Mutating an Antibody Fv Against an SbsA Ig-like Domain

The target was an SbsA Ig-like domain-containing protein from Chloroflexota: MARNQVTPTSGLSTSENSETATFTVALATVPEFAVDVAITSLDVTEGLVRIPSGTSASSLTLSFAADISALTPQTVVVAGQSYDVGTEPAGTVYTVQVGSVSSSDTGYAAIDPDNIVATNLDFP

The starting binder was an antibody Fv with these heavy and light chains: VH: QVQLKESGPGLVAPSQSLSITCTVSGFSLTLAIFNWVRQPPEKGLEWLGMIDLIEKPKYNSALKSRLSITKDNSKSQVFLKMNSLQTDDTARYYCAMDENFSGFDYWGQGTLVTVSA VL: NIMMTQSPSSLAVSAGEKVTMSCKSSQSLLRLDGDQERLAWYQQKPGQSPKLLIYWASKRESGVPDRFTGSGSGTDFTLTINSVQTEDLAVYYCHQQYRGPTFGGGTKLEIK

Modelled complex:
């Protein structure tokens, strides 16, 4: 069954002091065609996304080849923002969306996005 | 080719409200942050606020009570509303685009707003 | 809020001279994760809108001449123009986007 394997999907903690969290994305099956998975921050003032060696952005694309390597997890870094510095002790909850999926593989092209829940903690 | 153009009233009486429209061409509003910046005559730049990819606005804390920023993705328009204008709100008002917190890479020409009785 | 202090407020130089101008932030712009410092420089020529020159402290925007160089880190940032041209007459602003965007007061460059 075509699906993204995303781990974890909740409990991610970032901070206004630029502390980061990670999750991984893999495909559950080897696709018939290459699969591009969009990763998008739904609150760019609380967090951004990047690959471990990259620059943070509002979105990025993970590419999975149509072979066994598609089953290997790729790491996404979620980086906390201090754009609107607050004093809320519990932090601010925000979402990172995994998907939309772009592919000629009709199974993967039809999958719904996953949501990753993160909390951006205040600067101590 | 990305272009931003502000359209506003020109002259506003004190205590009235200001509405400015930024029309964006050559870029989707869902892919960038749009900012409002003003510049009083012969003075520097002041950030007013922004609206993000999913229509969440943020405001300059000193002006927050008087500002409202919204957008209409289908019309490619970003809106600034500012209440209770006084003469020191006279400035050129700009909209500006930021794709990735890499600075404001596209600016409109600005629209002059004069607050005078 | 982070205050951005620019110096000098104005200067005049002859064409061909090297110019250095300073931008200081009241708080460090360094990120714990080592990601880019969100410090930008803009040029505003008389009667024109601001134009982005430098982003992330040191990266030149596309189409900006290589005589413009951004440098510095933390709280101290510098814009350098290696050989000033007459068309460089402008006010130069620094701008941070680490915490609530703020601009510096500007440095006015005049050509003697």

The site consisted largely of target loops, around Leu42 to Glu46, Gly54 to Ser58 and Gln81 to Gly86, together with nearby strand residues such as Ser18 and Leu48. Antibody residues are labelled heavy or light and numbered sequentially along each chain; residues without a chain label belong to the target. All structures and outcomes were computed by a predictive model, and none was measured. Each mutant was compared with the template, the best design up to that point.

The first mutant had leucine in place of both heavy Met50 and heavy Phe101, and glycine in place of light Asp35. Met50 and Phe101 of the heavy chain had rested against Tyr83, the phenylalanine also reaching Val44 and Leu48, while light Asp35 hydrogen-bonded to Ser56. Predicted affinity fell sharply. The complex could not be modelled reliably, so the cost could not be traced to any one mutation.

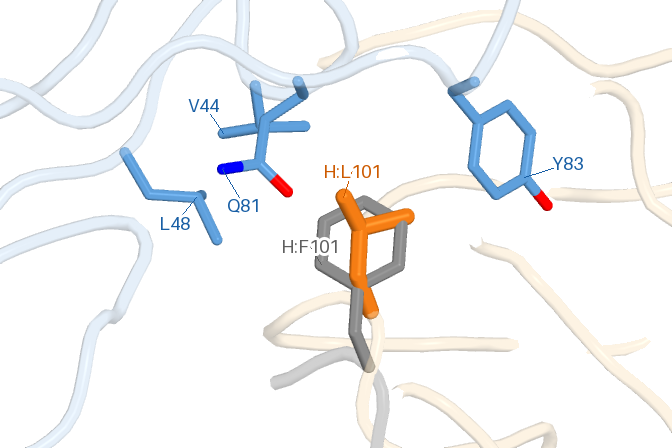
Leucine (orange) in place of heavy Phe101 (gray), with target Val44, Leu48, Gln81 and Tyr83 in blue. Throughout, dashed lines are the polar contacts of just the one model drawn; the text goes by what most predictions agree on, which may be fewer bonds.

The next had histidine in place of heavy Ile33, aspartate in place of heavy Asn35 and valine in place of light Gly100. The isoleucine had touched Val44, the asparagine had grazed Tyr83, and the glycine had shared a backbone hydrogen bond with Tyr83. Computed binding went down. Both Tyr83 contacts survived, but the histidine found no stable partner and light Arg31 lost its bond to Gln81. A polar ring may have been a poor neighbour for the nonpolar Val44.

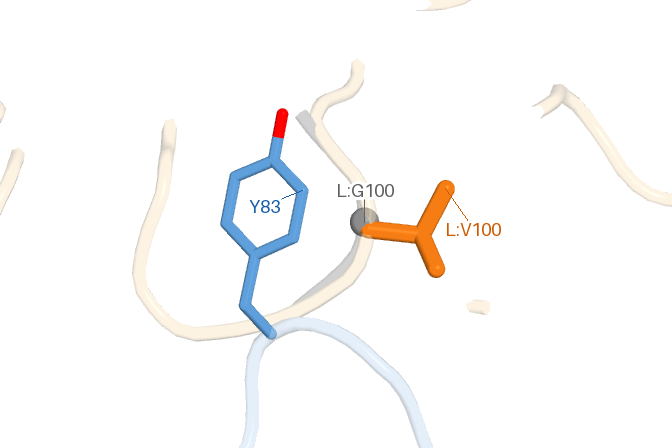
Valine in place of light Gly100, with target Tyr83.

In light CDR1, methionine was put in place of Leu32, which lay against Asn17 and Ser18, and tyrosine in place of Asp33, which touched Thr20. Predicted binding was greatly reduced, and no dependable model remained to show why.

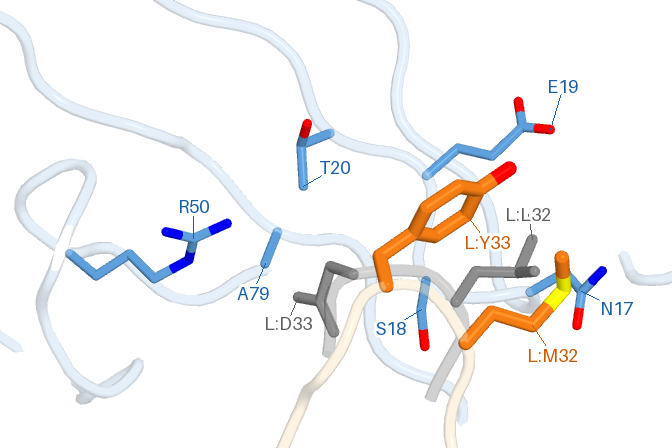
Methionine at light 32 and tyrosine at light 33, with target Asn17, Ser18, Thr20 and Arg50.

Tyrosine in place of light Asp33 was then paired with threonine in place of light Asp35, the residues contacting Thr20 and Ser56 respectively. Predicted affinity was much lower. The binding arrangement was uncertain, though removing both carboxylates may have left the loop ill matched to this polar surface.

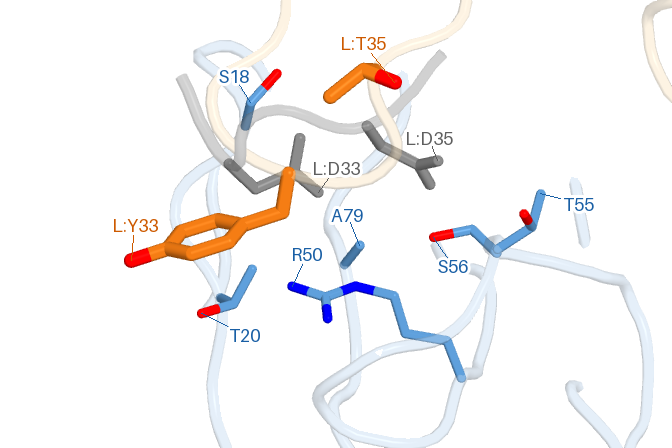
Tyrosine at light 33 and threonine at light 35, with target Thr20, Arg50 and Ser56.

Another mutant carried valine in place of both heavy Ile33 and heavy Ile54, and tryptophan in place of light Leu32. The original side chains had met Val44, Leu42 and the Asn17–Ser18 pair, respectively. Computed binding dropped steeply. With no trustworthy complex, the effect of shortening the isoleucines could not be separated from that of adding a bulky ring.

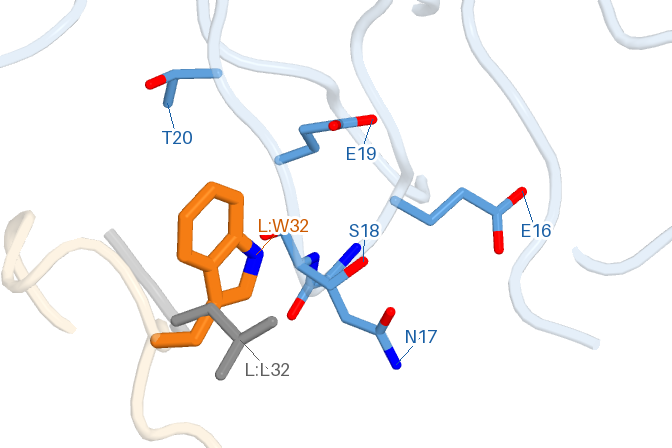
Tryptophan in place of light Leu32, with target Glu16 to Thr20.

Arginine in place of heavy Lys58 came with aspartate in place of light Gly34. The lysine had touched Thr45 and formed a salt bridge with Asp84; the glycine had no lasting contact. Predicted affinity increased, and this mutant became the template. The arginine bridged to Asp43 as well as Asp84, hydrogen-bonded to Thr45 and lay against Tyr83. The new aspartate took over the bond to the Ser56 backbone from light Asp35. A broad guanidinium group plausibly suited the cluster of acids, although either mutation could have supplied the gain.

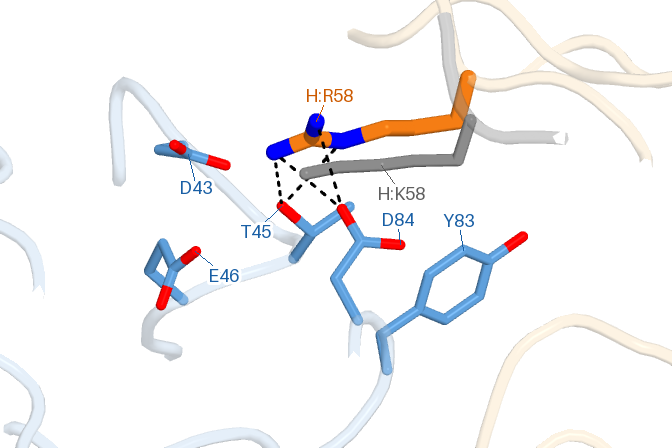
Arginine in place of heavy Lys58, with target Asp43, Thr45, Glu46, Tyr83 and Asp84.

Asparagine was next placed at heavy 52, in place of an aspartate that sat close to the like charge of Asp43. Computed binding went up, and the mutation was carried forward. The amide hydrogen-bonded to Asp43 and the Val44 backbone, while heavy Arg58 switched a salt bridge from Asp43 to Glu46. The likely reason was that a side chain of nearly the same shape had exchanged repulsion for hydrogen-bond donation.

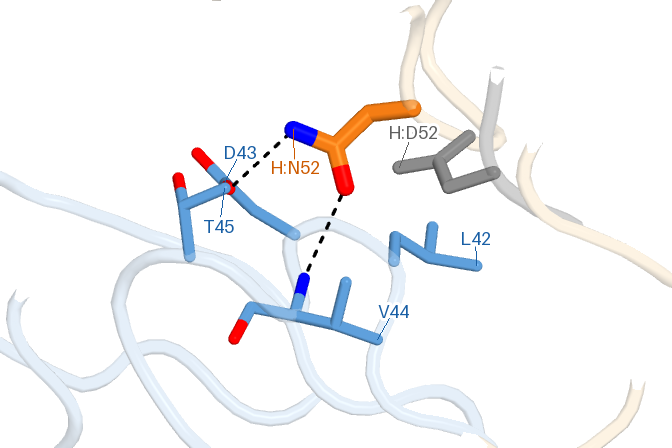
Asparagine in place of heavy Asp52, with target Leu42 to Thr45.

On this template, the light chain received tyrosine in place of Asp33, alanine in place of Asp34 and glycine in place of Tyr98. The first aspartate now formed a salt bridge with Arg50, both bonded to Ser56, and the original tyrosine only brushed Gln81 and Ser82. Predicted affinity decreased greatly. No reliable structure emerged, but the loss of the carboxylates was a plausible contributor.

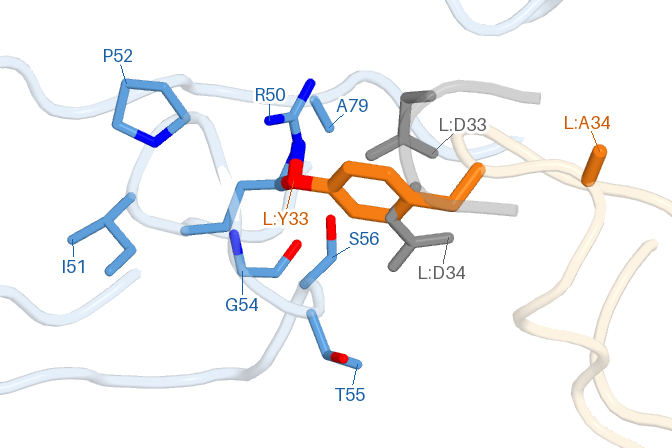
Tyrosine at light 33 and alanine at light 34, with target Arg50, Thr55 and Ser56.

A further light-chain mutant had threonine in place of Arg31, tryptophan in place of Asp33 and threonine in place of Gln36. The arginine had bonded to Gln81 and the Gly80 backbone, the aspartate to Arg50 and Ser56, and the glutamine had touched Thr55. Computed binding went far down. The model was too uncertain to show which change mattered.

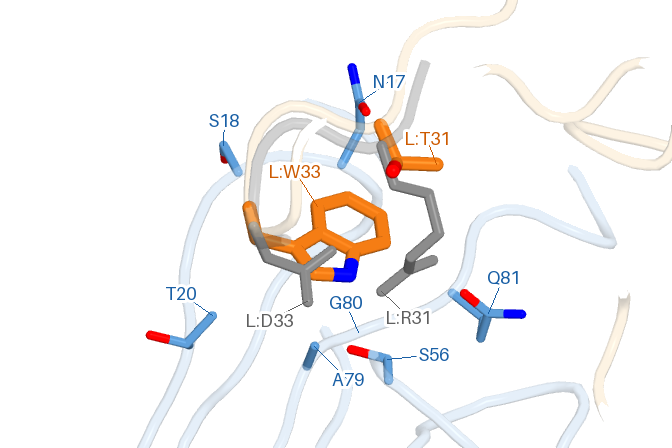
Threonine at light 31 and tryptophan at light 33, with target Ser18, Ser56, Gly80 and Gln81.

Isoleucine in place of heavy Phe101 was tested alone. The ring had contacted Val44, Leu48, Gln81 and Tyr83. Predicted binding was reduced. Of those partners the isoleucine kept only Tyr83, suggesting that it filled this largely hydrophobic patch less completely.

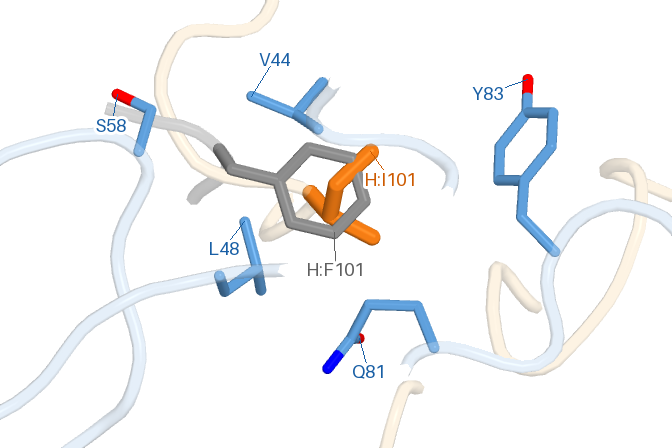
Isoleucine in place of heavy Phe101, with target Val44, Leu48, Gln81 and Tyr83.

Leucine in place of heavy Glu99, whose backbone bonded to Ser58, was combined with lysine in place of light Arg31, the partner of Gly80 and Gln81. Predicted affinity was far lower. The leucine preserved the backbone bond, but the lysine only skimmed the surface, and heavy Asn52 lost its bond to Val44. Positive charge alone seemed insufficient at light 31, though the leucine may also have contributed.

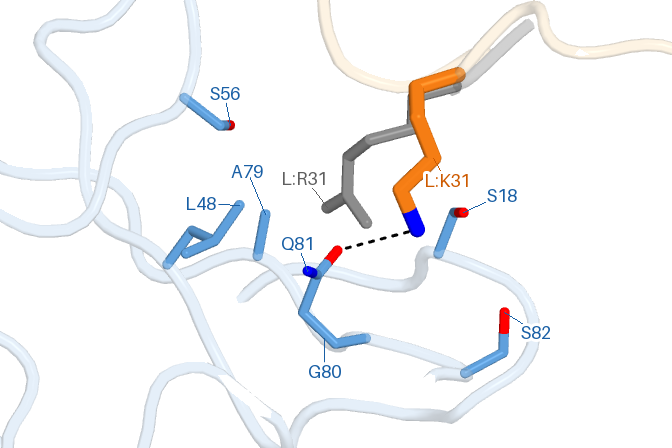
Lysine in place of light Arg31, with target Ser18, Gly80, Gln81 and Ser82.

Isoleucine in place of heavy Phe101, the ring spanning Val44, Leu48, Gln81 and Tyr83, then returned alongside aspartate in place of heavy Ile54 and histidine in place of light Glu61. Heavy Ile54 had lain against Leu42 and shared a backbone bond with it; light Glu61 had no persistent contact. Predicted binding was improved, and all three mutations entered the template. Heavy Ile101 now reached Val44 as well as Tyr83, heavy Asn52 gained a bond to Thr45, and heavy Arg58 regained its bridge to Asp43. Yet heavy Asp54, while keeping the Leu42 contacts, brought a like charge near Asp43, and the histidine made no steady contact. Since isoleucine alone had been unfavorable, one or both companions presumably compensated, but the contacts did not clearly explain how.

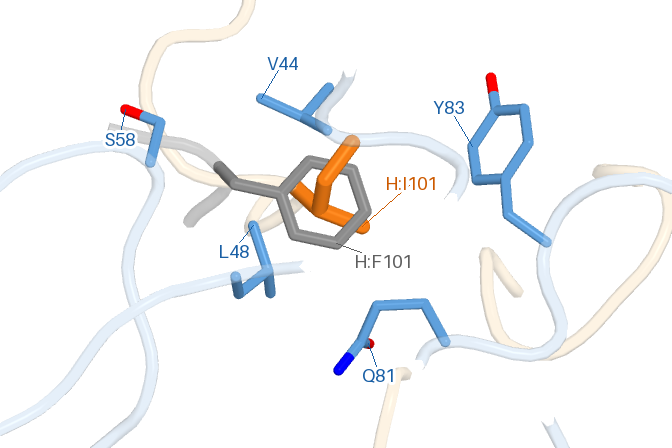
Isoleucine in place of heavy Phe101 in the triple mutant, with target Val44, Leu48, Gln81 and Tyr83.

In the heavy chain, histidine was then put in place of Leu53 and arginine in place of Asp54. Both old residues had touched Leu42, and the aspartate lay near Asp43. Computed binding went down. The new side chains still met Leu42, but the backbone bond to it disappeared, as did the bonds from heavy Asn52 to Val44 and Thr45. A shift of the loop may have outweighed any relief of repulsion.

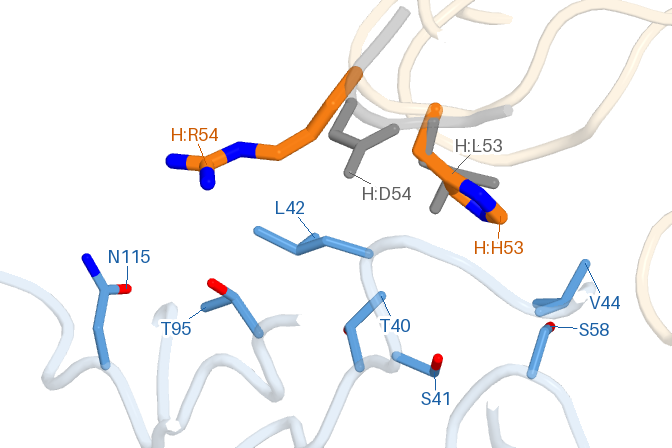
Histidine at heavy 53 and arginine at heavy 54, with target Ser41, Leu42 and Val44.

Histidine in place of light Asp33 altered a residue that hydrogen-bonded to Ser18, Ser56 and Arg50 and touched Ala79. Predicted affinity decreased. The histidine made new bonds to the backbones of Ser15, Asn17 and Gly80, but no longer bonded to Ser18 or Ser56, and light Arg31 and Leu32 lost their bonds to Ser18. The ring appeared to gain contacts at its neighbours' expense.

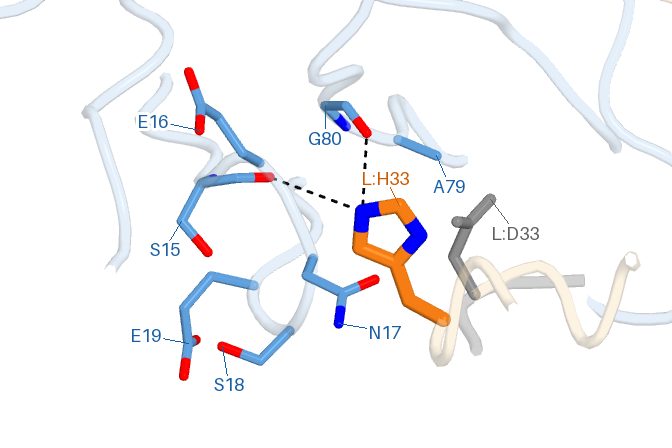
Histidine in place of light Asp33, with target Ser15, Asn17, Ser18, Ala79 and Gly80.

Asparagine was put in place of both light Arg31 and light Tyr98. The arginine had bonded to Ser18, Ser82 and the backbones of Glu16 and Gly80, while the tyrosine's backbone had bonded to Ser82 and Tyr83. Predicted binding was severely reduced. Both asparagines made only glancing contact, probably because the first was too short and the second no longer held its backbone in position.

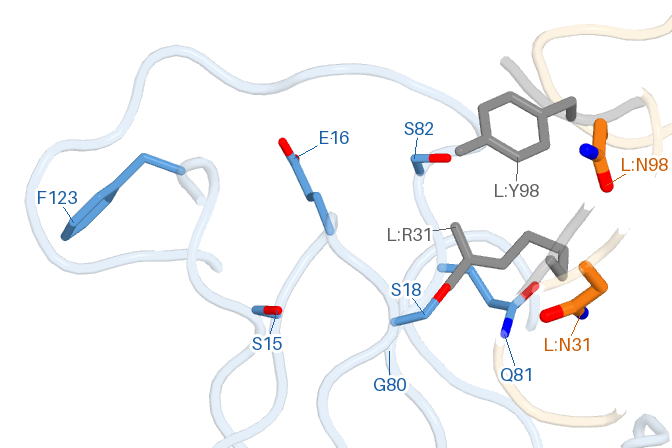
Asparagine at light 31 and light 98, with target Glu16, Ser18, Gly80, Gln81 and Ser82.

The best design was therefore the template carrying heavy Asn52, Asp54, Arg58 and Ile101 with light Asp34 and His61. Its interface was modelled with confidence, and its predicted affinity was far higher than that of the starting Fv.

Its sequences were: VH: QVQLKESGPGLVAPSQSLSITCTVSGFSLTLAIFNWVRQPPEKGLEWLGMINLDEKPRYNSALKSRLSITKDNSKSQVFLKMNSLQTDDTARYYCAMDENISGFDYWGQGTLVTVSA VL: NIMMTQSPSSLAVSAGEKVTMSCKSSQSLLRLDDDQERLAWYQQKPGQSPKLLIYWASKRHSGVPDRFTGSGSGTDFTLTINSVQTEDLAVYYCHQQYRGPTFGGGTKLEIK

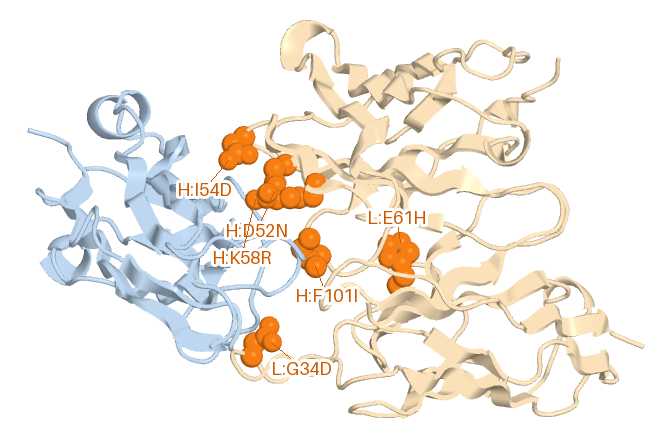
The final complex, with the target in pale blue, the binder in pale orange and the mutated side chains as orange spheres.

Against the acidic patch of Asp43, Glu46 and Asp84, the predictions favored a neutral hydrogen-bond donor at heavy 52, the only gain isolated by a single mutation. The best design also supplied positive charge through heavy Lys56 and Arg58. Val44 and Tyr83 were covered by nonpolar side chains at heavy 33, 47, 50 and 101 and light 101, while the backbone of light CDR3 bonded to Ser82 and Tyr83. At heavy 101, phenylalanine was favored over isoleucine when nothing else changed.

On the polar side of the site, the predictions favored a long, multiply bonding arginine at light 31 and compact aspartates at light 33 and 34, near Ser18 and Ser56. They argued against aromatic rings at light 33 and against replacing light Arg31, even with lysine, although most of that evidence came from combined mutations. Neither added contacts nor charge matching guaranteed a better prediction when the bonds of neighbouring residues were lost.